# Design review: a helical minibinder for GlcR

The target was GlcR, a bacterial helix-turn-helix transcriptional repressor, although the sequence used may represent only part of the protein.

Target sequence: MPTLEAEARRAKILDLLKEKGQVRVAELAKLLGVSQVTVRADLDALERSGRLRRLRGGAVLWEARRAELPLEITRTLHAREKEAIGKKAASLVKDGDVILLDVGSTTTEMAKALSPNLRDVVVITSALNIALLLESHPGITVIVTGGRLRPLQHSLVNPFGTLLLEELNADKAFLGCNGVHPERGFTNTNLEEAEVKKAMVRAAREVYFLADHSKLLQVAAARIAPLEAATALITDRKAGKETLESLRQAGLQVEIA

The starting minibinder had 63 residues in three helices: MSRLERFFERVLDLMEELGIDDNEYEELLGIAYNIYKFTGGDIEAALEDVREVLEEVVEENKQ

Here is the predicted structure of the unmutated complex.
């Protein structure tokens, strides 16, 4: 049975690990005012609980799937599928449209696929990487929502991230998500991003969700919208027939890229 | 291609080599990112540690 002091120390180690994703024995020993032997024992105890994996000289957070991944990482997952989805979504944009373009690796692929011949299109985005990508497009006016920047996702959120969206009427919105579920709807891992996505859904006449097959039947922490809020889901060919059937029976229009 | 993107392409290649199920990729990429940070962005050192972790995952899945 660990002492109350050891329990408190291990809780602090875990908090640091959740914040940084990794910890080093020497740094922890200095920070906590204990020996490296004590820190190693603490990390070994925490490893037995399945919360971390030990490395030489430290540890890394094992349950990283609950932490947000940098955009650079998520771009490597299902890249072909995201490219196909992005291209199909981009084909829906017409001259003169006012569109909302959400954060994420799939919406980034859509931005890359927007026709260089588009004219008089307004893109409103909460994604700084997308804004920079489209900056040089002669037919597109880019408007950035403002707000607080989240570096890993290059996303703008509250405070102030929804103010502009509350004043807009867009033709189309194109959103990413972390989960699409027949009963739980569209969901997102990050709560603050979900609030911006909710505002985008409310601000657009047509709402498209872009999600590769790995997002189907998944449920993340924050609700974005019910299925009936979407004009369509655009997903890839690897989506299973039974999965698509369950989503369509729930009333979702599904387009295959 | 950024240093991080090169690292993750190498990690994806390694996961395919080791026969890791596609459904574990996202979680293991997250762990690989933590290892990358742990090494201070040293790609080769990070890949060495990632391989070790992935091999342990494969052995645990056999049990």
């Amino acid at each position: 049975m660990p002492t109350l002091e050891a329990e408190a120390r291990r809780a602090k180690i875990l908090d640091l690990l959740k914040e940084k994703g990794q910890v080093r024995v020497a740094e922890l020993a200095k920070l906590l005012g204990v020996s490296q032997v004590t820190v190693r024992a603490d990390l070994d105890a925490l490893e037995r609980s399945g919360r971390l994996r030990r490395l030489r000289g430290g540890a890394v957070l094992w349950e990283a799937r609950r932490a947000e991944l940098p955009l650079e990482i998520t771009r490597t997952l299902h890249a072909r599928e995201k490219e196909a989805i992005g291209k199909k979504a981009a084909s829906l944009v017409k001259d003169g449209d006012v569109i909302l373009l959400d954060v994420g690796s799939t919406t980034t692929e859509m931005a890359k696929a927007l026709s260089p011949n588009l004219r008089d299109v307004v893109v409103i985005t909460s994604a700084l990487n997308i804004a920079l990508l489209l900056e040089s497009h002669p037919g597109i006016t880019v408007i950035v929502t403002g707000g607080r920047l989240r570096p890993l996702q290059h996303s703008l959120v509250n405070p102030f991230g929804t103010l502009l969206l509350e004043e807009l009427n867009a033709d189309k919105a194109f959103l990413g998500c972390n989960g699409v579920h027949p009963e739980r709807g569209f969901t997102n891992t990050n709560l603050e991003e979900a609030e911006v996505k909710k505002a985008m859904v409310r601000a657009a006449r047509e709402v498209y969700f872009l999600a590769d097959h790995s997002k189907l039947l998944q449920v993340a922490a924050a609700r974005i919208a019910p299925l009936e809020a979407a004009t369509a889901l655009i997903t890839d060919r690897k989506a299973g027939k039974e999965t698509l059937e369950s989503l369509r029976q729930a009333g979702l229009q599904v387009e295959i890229a | 291609m950024s240093r991080l993107e090169r690292f993750f392409e190498r990690v994806l290649d390694l996961m395919e080599e080791l026969g890791i199920d596609d459904n574990e990729y996202e979680e293991l990429l997250g762990i690989a990112y933590n290892i990358y940070k742990f090494t201070g962005g040293d790609i080769e050192a990070a890949l060495e540690d990632v391989r070790e972790v992935l091999e342990e995952v494969v052995e645990e899945n056999k049990q």

On one side of the target site, strands and loops presented R53, L55, V60 and W62. On the other, a loop carrying A64, A67, L69 and P70 led into a helical stretch around I73 and T76, followed by L77 and H78. Binder helix 1 faced the helical stretch, helix 3 faced the strands, and helix 2 spanned both.

All structures and outcomes here were computed predictions, untested by experiment. Each design was made from the best one so far, called the reference, and ranked against it.

## The middle of helix 2

The first design combined L to E at position 28 with Y to F at position 33. The leucine had rested against target W62, and the tyrosine against target P70 and I73. It ranked about the same as the start and was set aside. In a shifted binding position, binder E28 only grazed target R53, while F33 met target P70 and L152. New hydrogen bonds to target H78 and W62 may have offset those lost at K20 and G21.

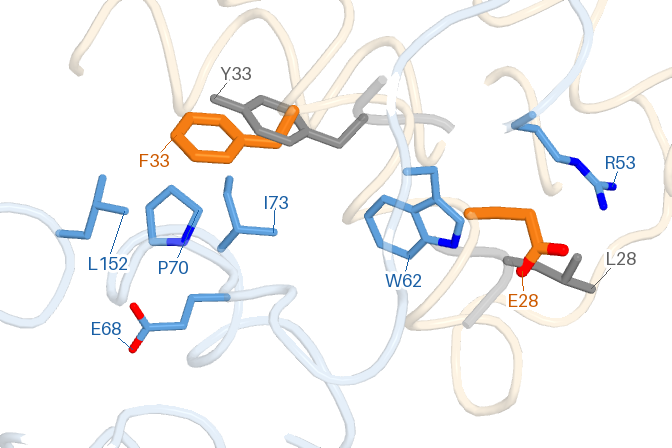
L to E at position 28 and Y to F at position 33 near target R53, W62, P70 and L152, with old side chains gray, new ones orange and target residues blue. The close-ups each come from a single predicted structure, whose polar contacts are dashed; the text counts only contacts that most of the models share.

Next came G to V at position 30, where glycine had scarcely reached target L69. The ranking held level, so the start remained the reference. Valine contacted target A64 and L69, but binder L4 lost target E72, possibly cancelling any benefit.

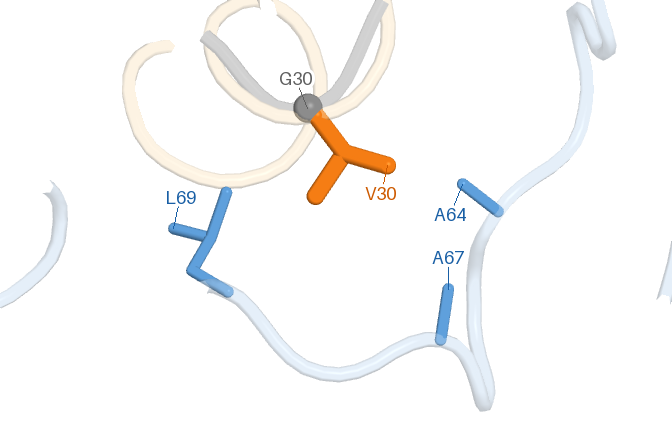
G to V at position 30, beside target A64, A67 and L69.

## Helix 1 and the target's helical stretch

F to G at position 8 removed an aromatic ring that had leaned on target I73. This design ranked far better and became the reference. Glycine itself made little contact, but binder L4 now reached target I73, E9 reached target T76, and F38 added target V23. Binder E26 and Y33 lost target L69 and I73, respectively. Since glycine usually destabilizes a helix, a plausible explanation was that removing the bulky ring let helix 1 settle more comfortably.

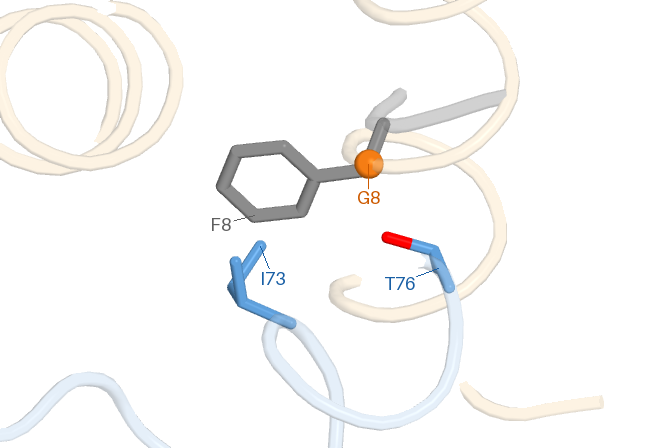
F to G at position 8, facing target I73 and T76.

E to L at position 9 replaced the glutamate lying against target T76. It made no appreciable difference to the ranking and was not kept. Leucine touched the same threonine, suggesting that either side chain's carbon atoms could supply this contact.

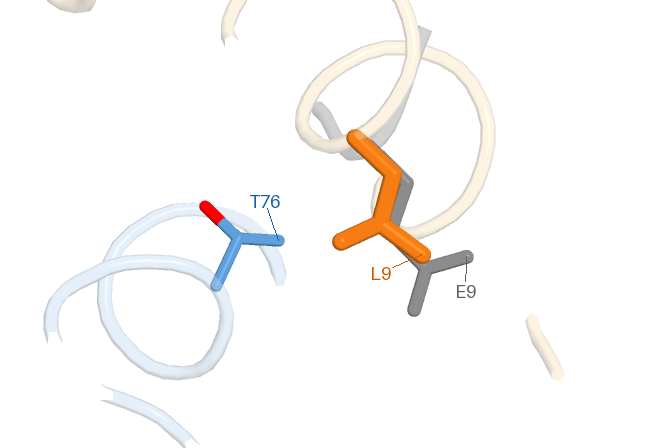
E to L at position 9, next to target T76.

## The target's strands

In helix 3, D to H at position 49 changed a residue that had only brushed target L55. The design ranked alongside the reference, which stayed in place. Histidine made fuller contact with that leucine, apparently too small a gain to matter.

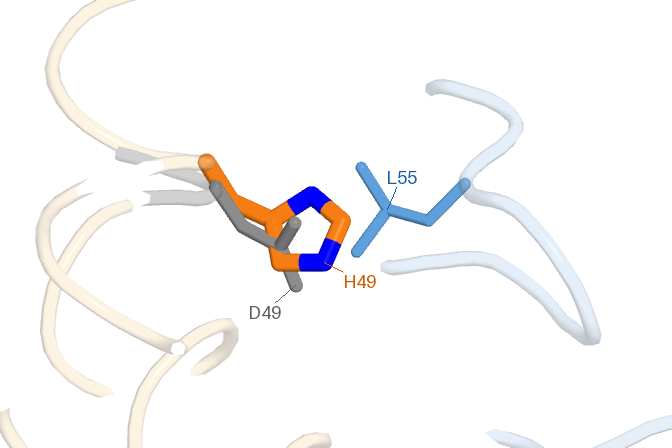
D to H at position 49, with target L55.

F to L at position 38 altered the end of helix 2. The phenylalanine had nestled among target Q22, V23, R24, L55, G57 and G58, with a backbone hydrogen bond to R24. The ranking was essentially unchanged, and phenylalanine was retained. Leucine contacted only target K20, and the binder moved, losing contacts with target G21 and V60 while gaining others with A64, R65 and I73. That alternative arrangement may have compensated for the missing ring.

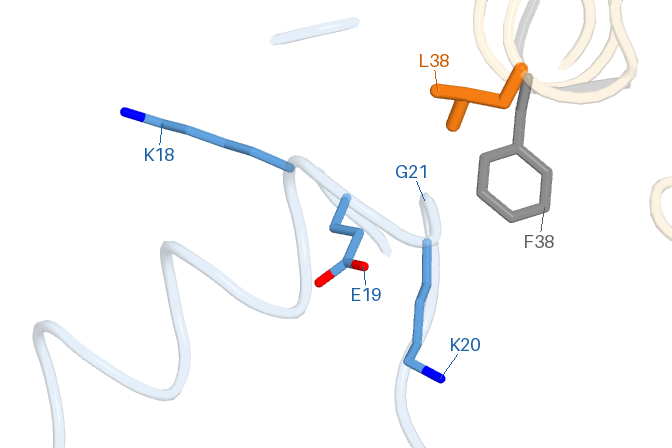
F to L at position 38 near target K20 and G21, with the old binder overlaid on the new pose.

E to Q at position 60 neutralized a glutamate that had formed a salt bridge with target R53. This design ranked neither better nor worse and was left behind. Glutamine found no consistent partner, which suggested that the bridge contributed little.

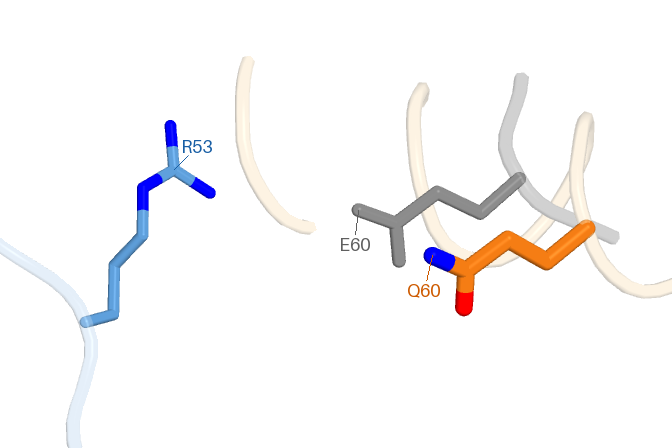
E to Q at position 60, near target R53.

## The target's loop and adjoining helix

G to V at position 30 was tried again, now with glycine at position 8. Binder G30 had been only marginally in touch with target R65 and L69. The design ranked better, making it the new reference. Valine fitted against target A64, A67 and L69, and binder Y33 regained target I73. A compact hydrophobic group probably suited this nonpolar loop, although its benefit appeared to depend on the earlier substitution at position 8.

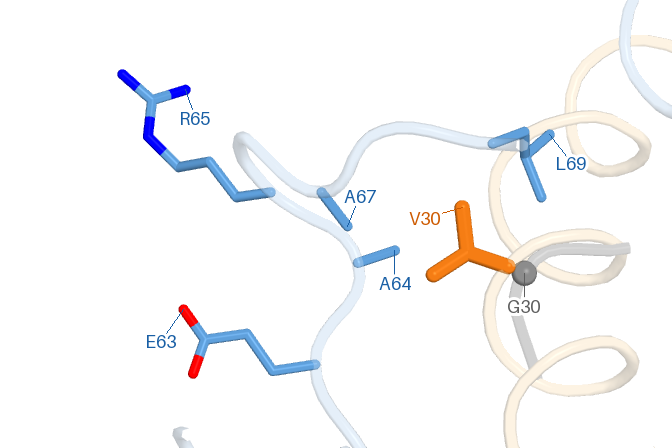
G to V at position 30, among target A64, R65, A67 and L69.

L to V at position 12 shortened a side chain that had touched target T76 and L77. With no real change in rank, the reference stood. Valine kept only the threonine contact, while binder D22 formed a hydrogen bond to target H213 and binder N34 another to the backbone of target L61. These gains and losses may have balanced.

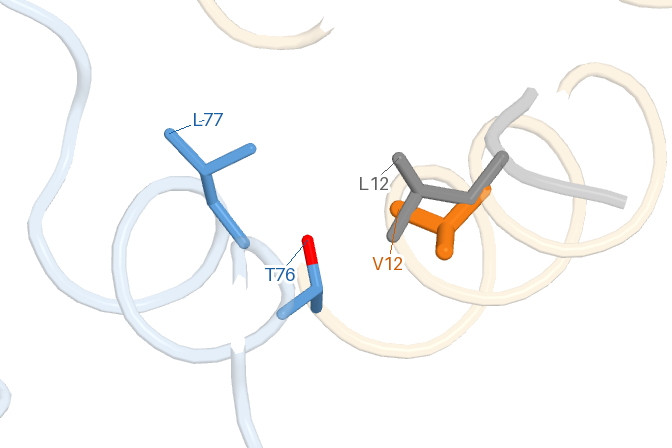
L to V at position 12, beside target T76 and L77.

The following design paired E to K at position 5 with E to I at position 26. Binder E5 had skimmed target E72, R75 and T76, and binder E26 had rested on target L77. The pair ranked far worse and was dropped. Isoleucine preserved the leucine contact, while lysine met target E72 but brought its positive charge close to target R75. Repulsion was a plausible cause, though neither substitution was tested alone.

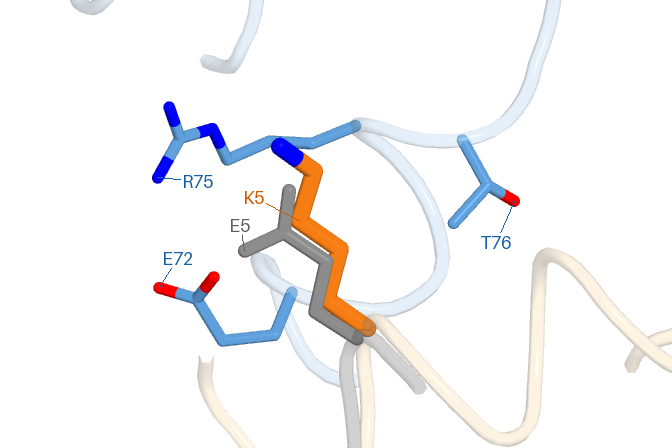
E to K at position 5, with target E72, R75 and T76.

G to I at position 8 came together with Y to E at position 33. The glycine had hardly contacted target T76, whereas the tyrosine had covered target L69, P70 and I73. Ranking far worse, this design was discarded. Isoleucine pressed against target I73 and T76, and binder L4 and E9 lost target P70 and T76, respectively. Binder E33 retained only target I73. Renewed bulk at position 8, a charge facing nonpolar residues at position 33, or both could have been responsible.

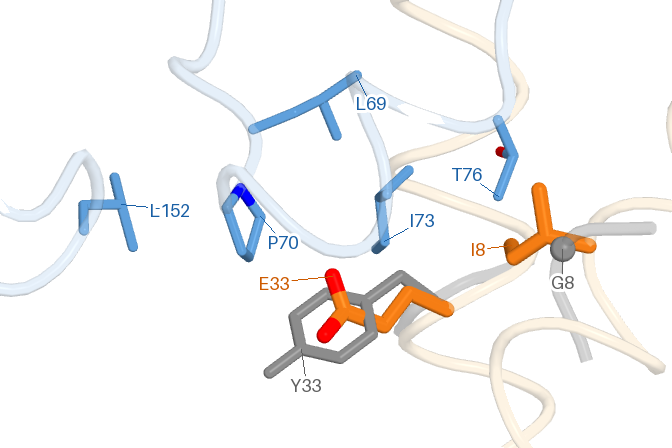
G to I at position 8 and Y to E at position 33, around target L69, P70, I73 and T76.

## Helices 2 and 3 along the strands

D to F at position 49 and V to L at position 53 enlarged two helix 3 residues. The aspartate had lightly touched target L55, and the valine had sat against target W62. The result ranked worse, and neither substitution was kept. Phenylalanine only grazed target R56, and leucine contacted target R53 instead of the tryptophan. Losing that hydrophobic contact or leaving the new ring without a close partner might have explained the decline.

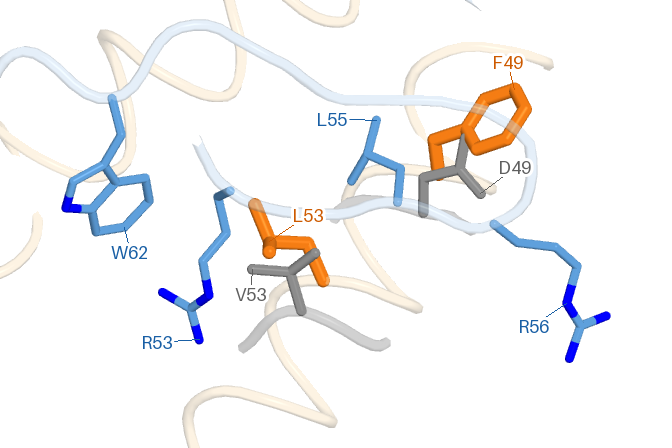
D to F at position 49 and V to L at position 53, opposite target R53, L55, R56 and W62.

F to E at position 38 replaced the ring lodged between target Q22 to R24 and L55, G57 and G58. The design ranked worse and was not adopted. Glutamate made only glancing contact with target K20 and G21, and the repositioned binder lost contacts with target G21, A64 and A67. Leucine had also vacated this spot without penalty, so the likelier problem was the charge or a less favorable rearrangement.

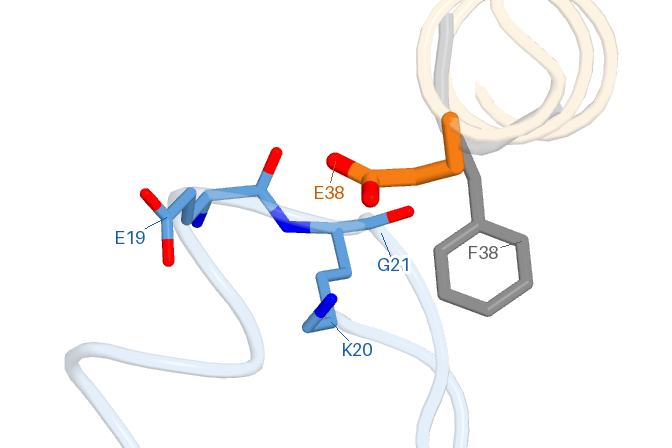
F to E at position 38 near target E19, K20 and G21, with the old binder overlaid on the new pose.

## The target surface from A64 to H78

V to Y at position 30 put an aromatic ring where valine had met target A64, A67 and L69. It ranked worse, so valine stayed. Tyrosine touched the same residues, and binder N34 gained a hydrogen bond to the backbone of target L61. The contacts did not explain the result, though the ring may have been too large.

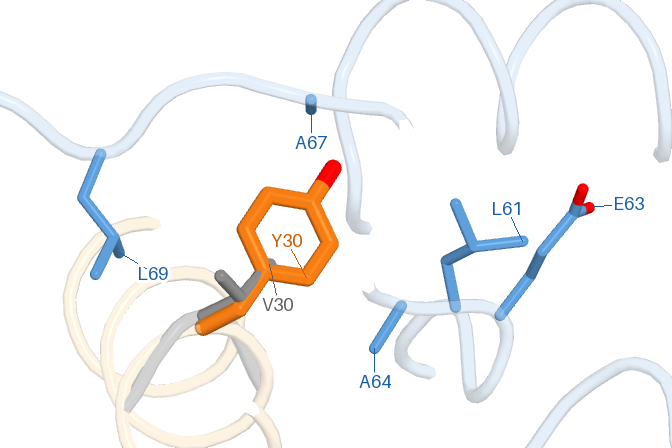
V to Y at position 30, against target A64, A67 and L69.

L to V at position 12 returned alongside L to A at position 29. Binder L12 had contacted target T76 and L77, and binder L29 had contacted target I73 and L77. This combination ranked better and became the reference. Valine kept target T76 and alanine kept target L77, which binder Y25 lost. Binder D22 settled against target H78, forming a backbone hydrogen bond to it and a further hydrogen bond to target H213. Because the position 12 substitution alone had been neutral, alanine seemed to make the difference, by itself or with valine, perhaps by letting the start of helix 2 approach more closely.

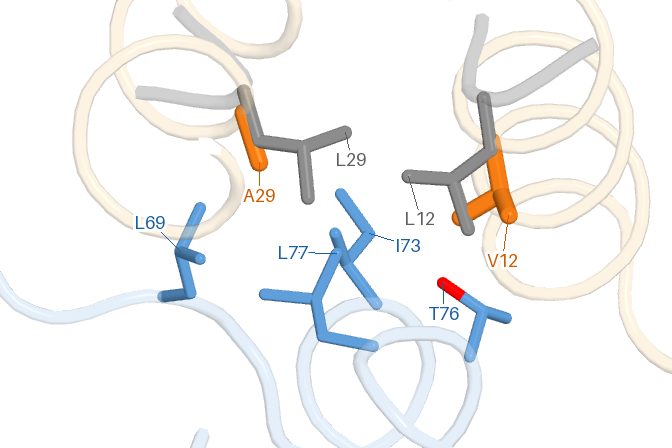
L to V at position 12 and L to A at position 29, with target I73, T76 and L77.

## The whole interface

The best design overall carried G8, V12, A29 and V30. It ranked far better than the start, and its interface was predicted with confidence.

Final sequence: MSRLERFGERVVDLMEELGIDDNEYEELAVIAYNIYKFTGGDIEAALEDVREVLEEVVEENKQ

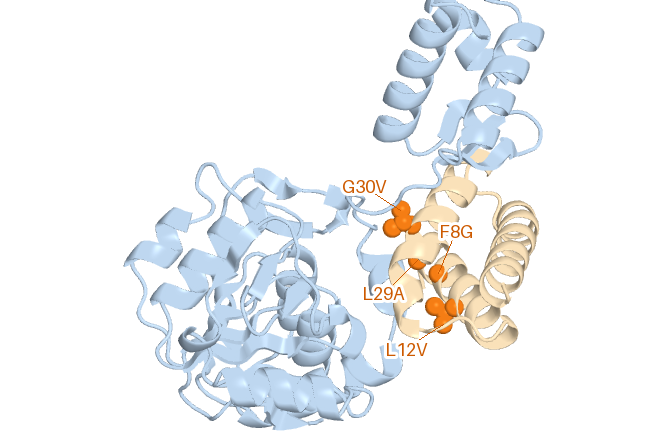
The final complex, with the target pale blue, the binder pale orange and side chains that differ from the start as orange spheres.

The predictions favored an interface carried mainly by helix 2. Binder D22 supplied polar contacts to target H78, H213 and K238, while compact V30 and aromatic Y33 covered the target's nonpolar loop. Binder N34 and K37 hydrogen-bonded to the target backbone, and F38 lay against the strands, although leucine was tolerated in a different pose. Hydrophobic binder residues I31, V53 and V57 surrounded target W62, and acidic E56 paired with target R53.

Facing the target's helical stretch, the predictions preferred small side chains: glycine at position 8 and alanine at 29, accompanied by valine at 12. They disfavored tyrosine at 30 and glutamate at 38. On the less certain evidence of paired substitutions, they also argued against lysine near target R75, bulk at 8, negative charge at 33, and larger hydrophobic residues at 49 and 53.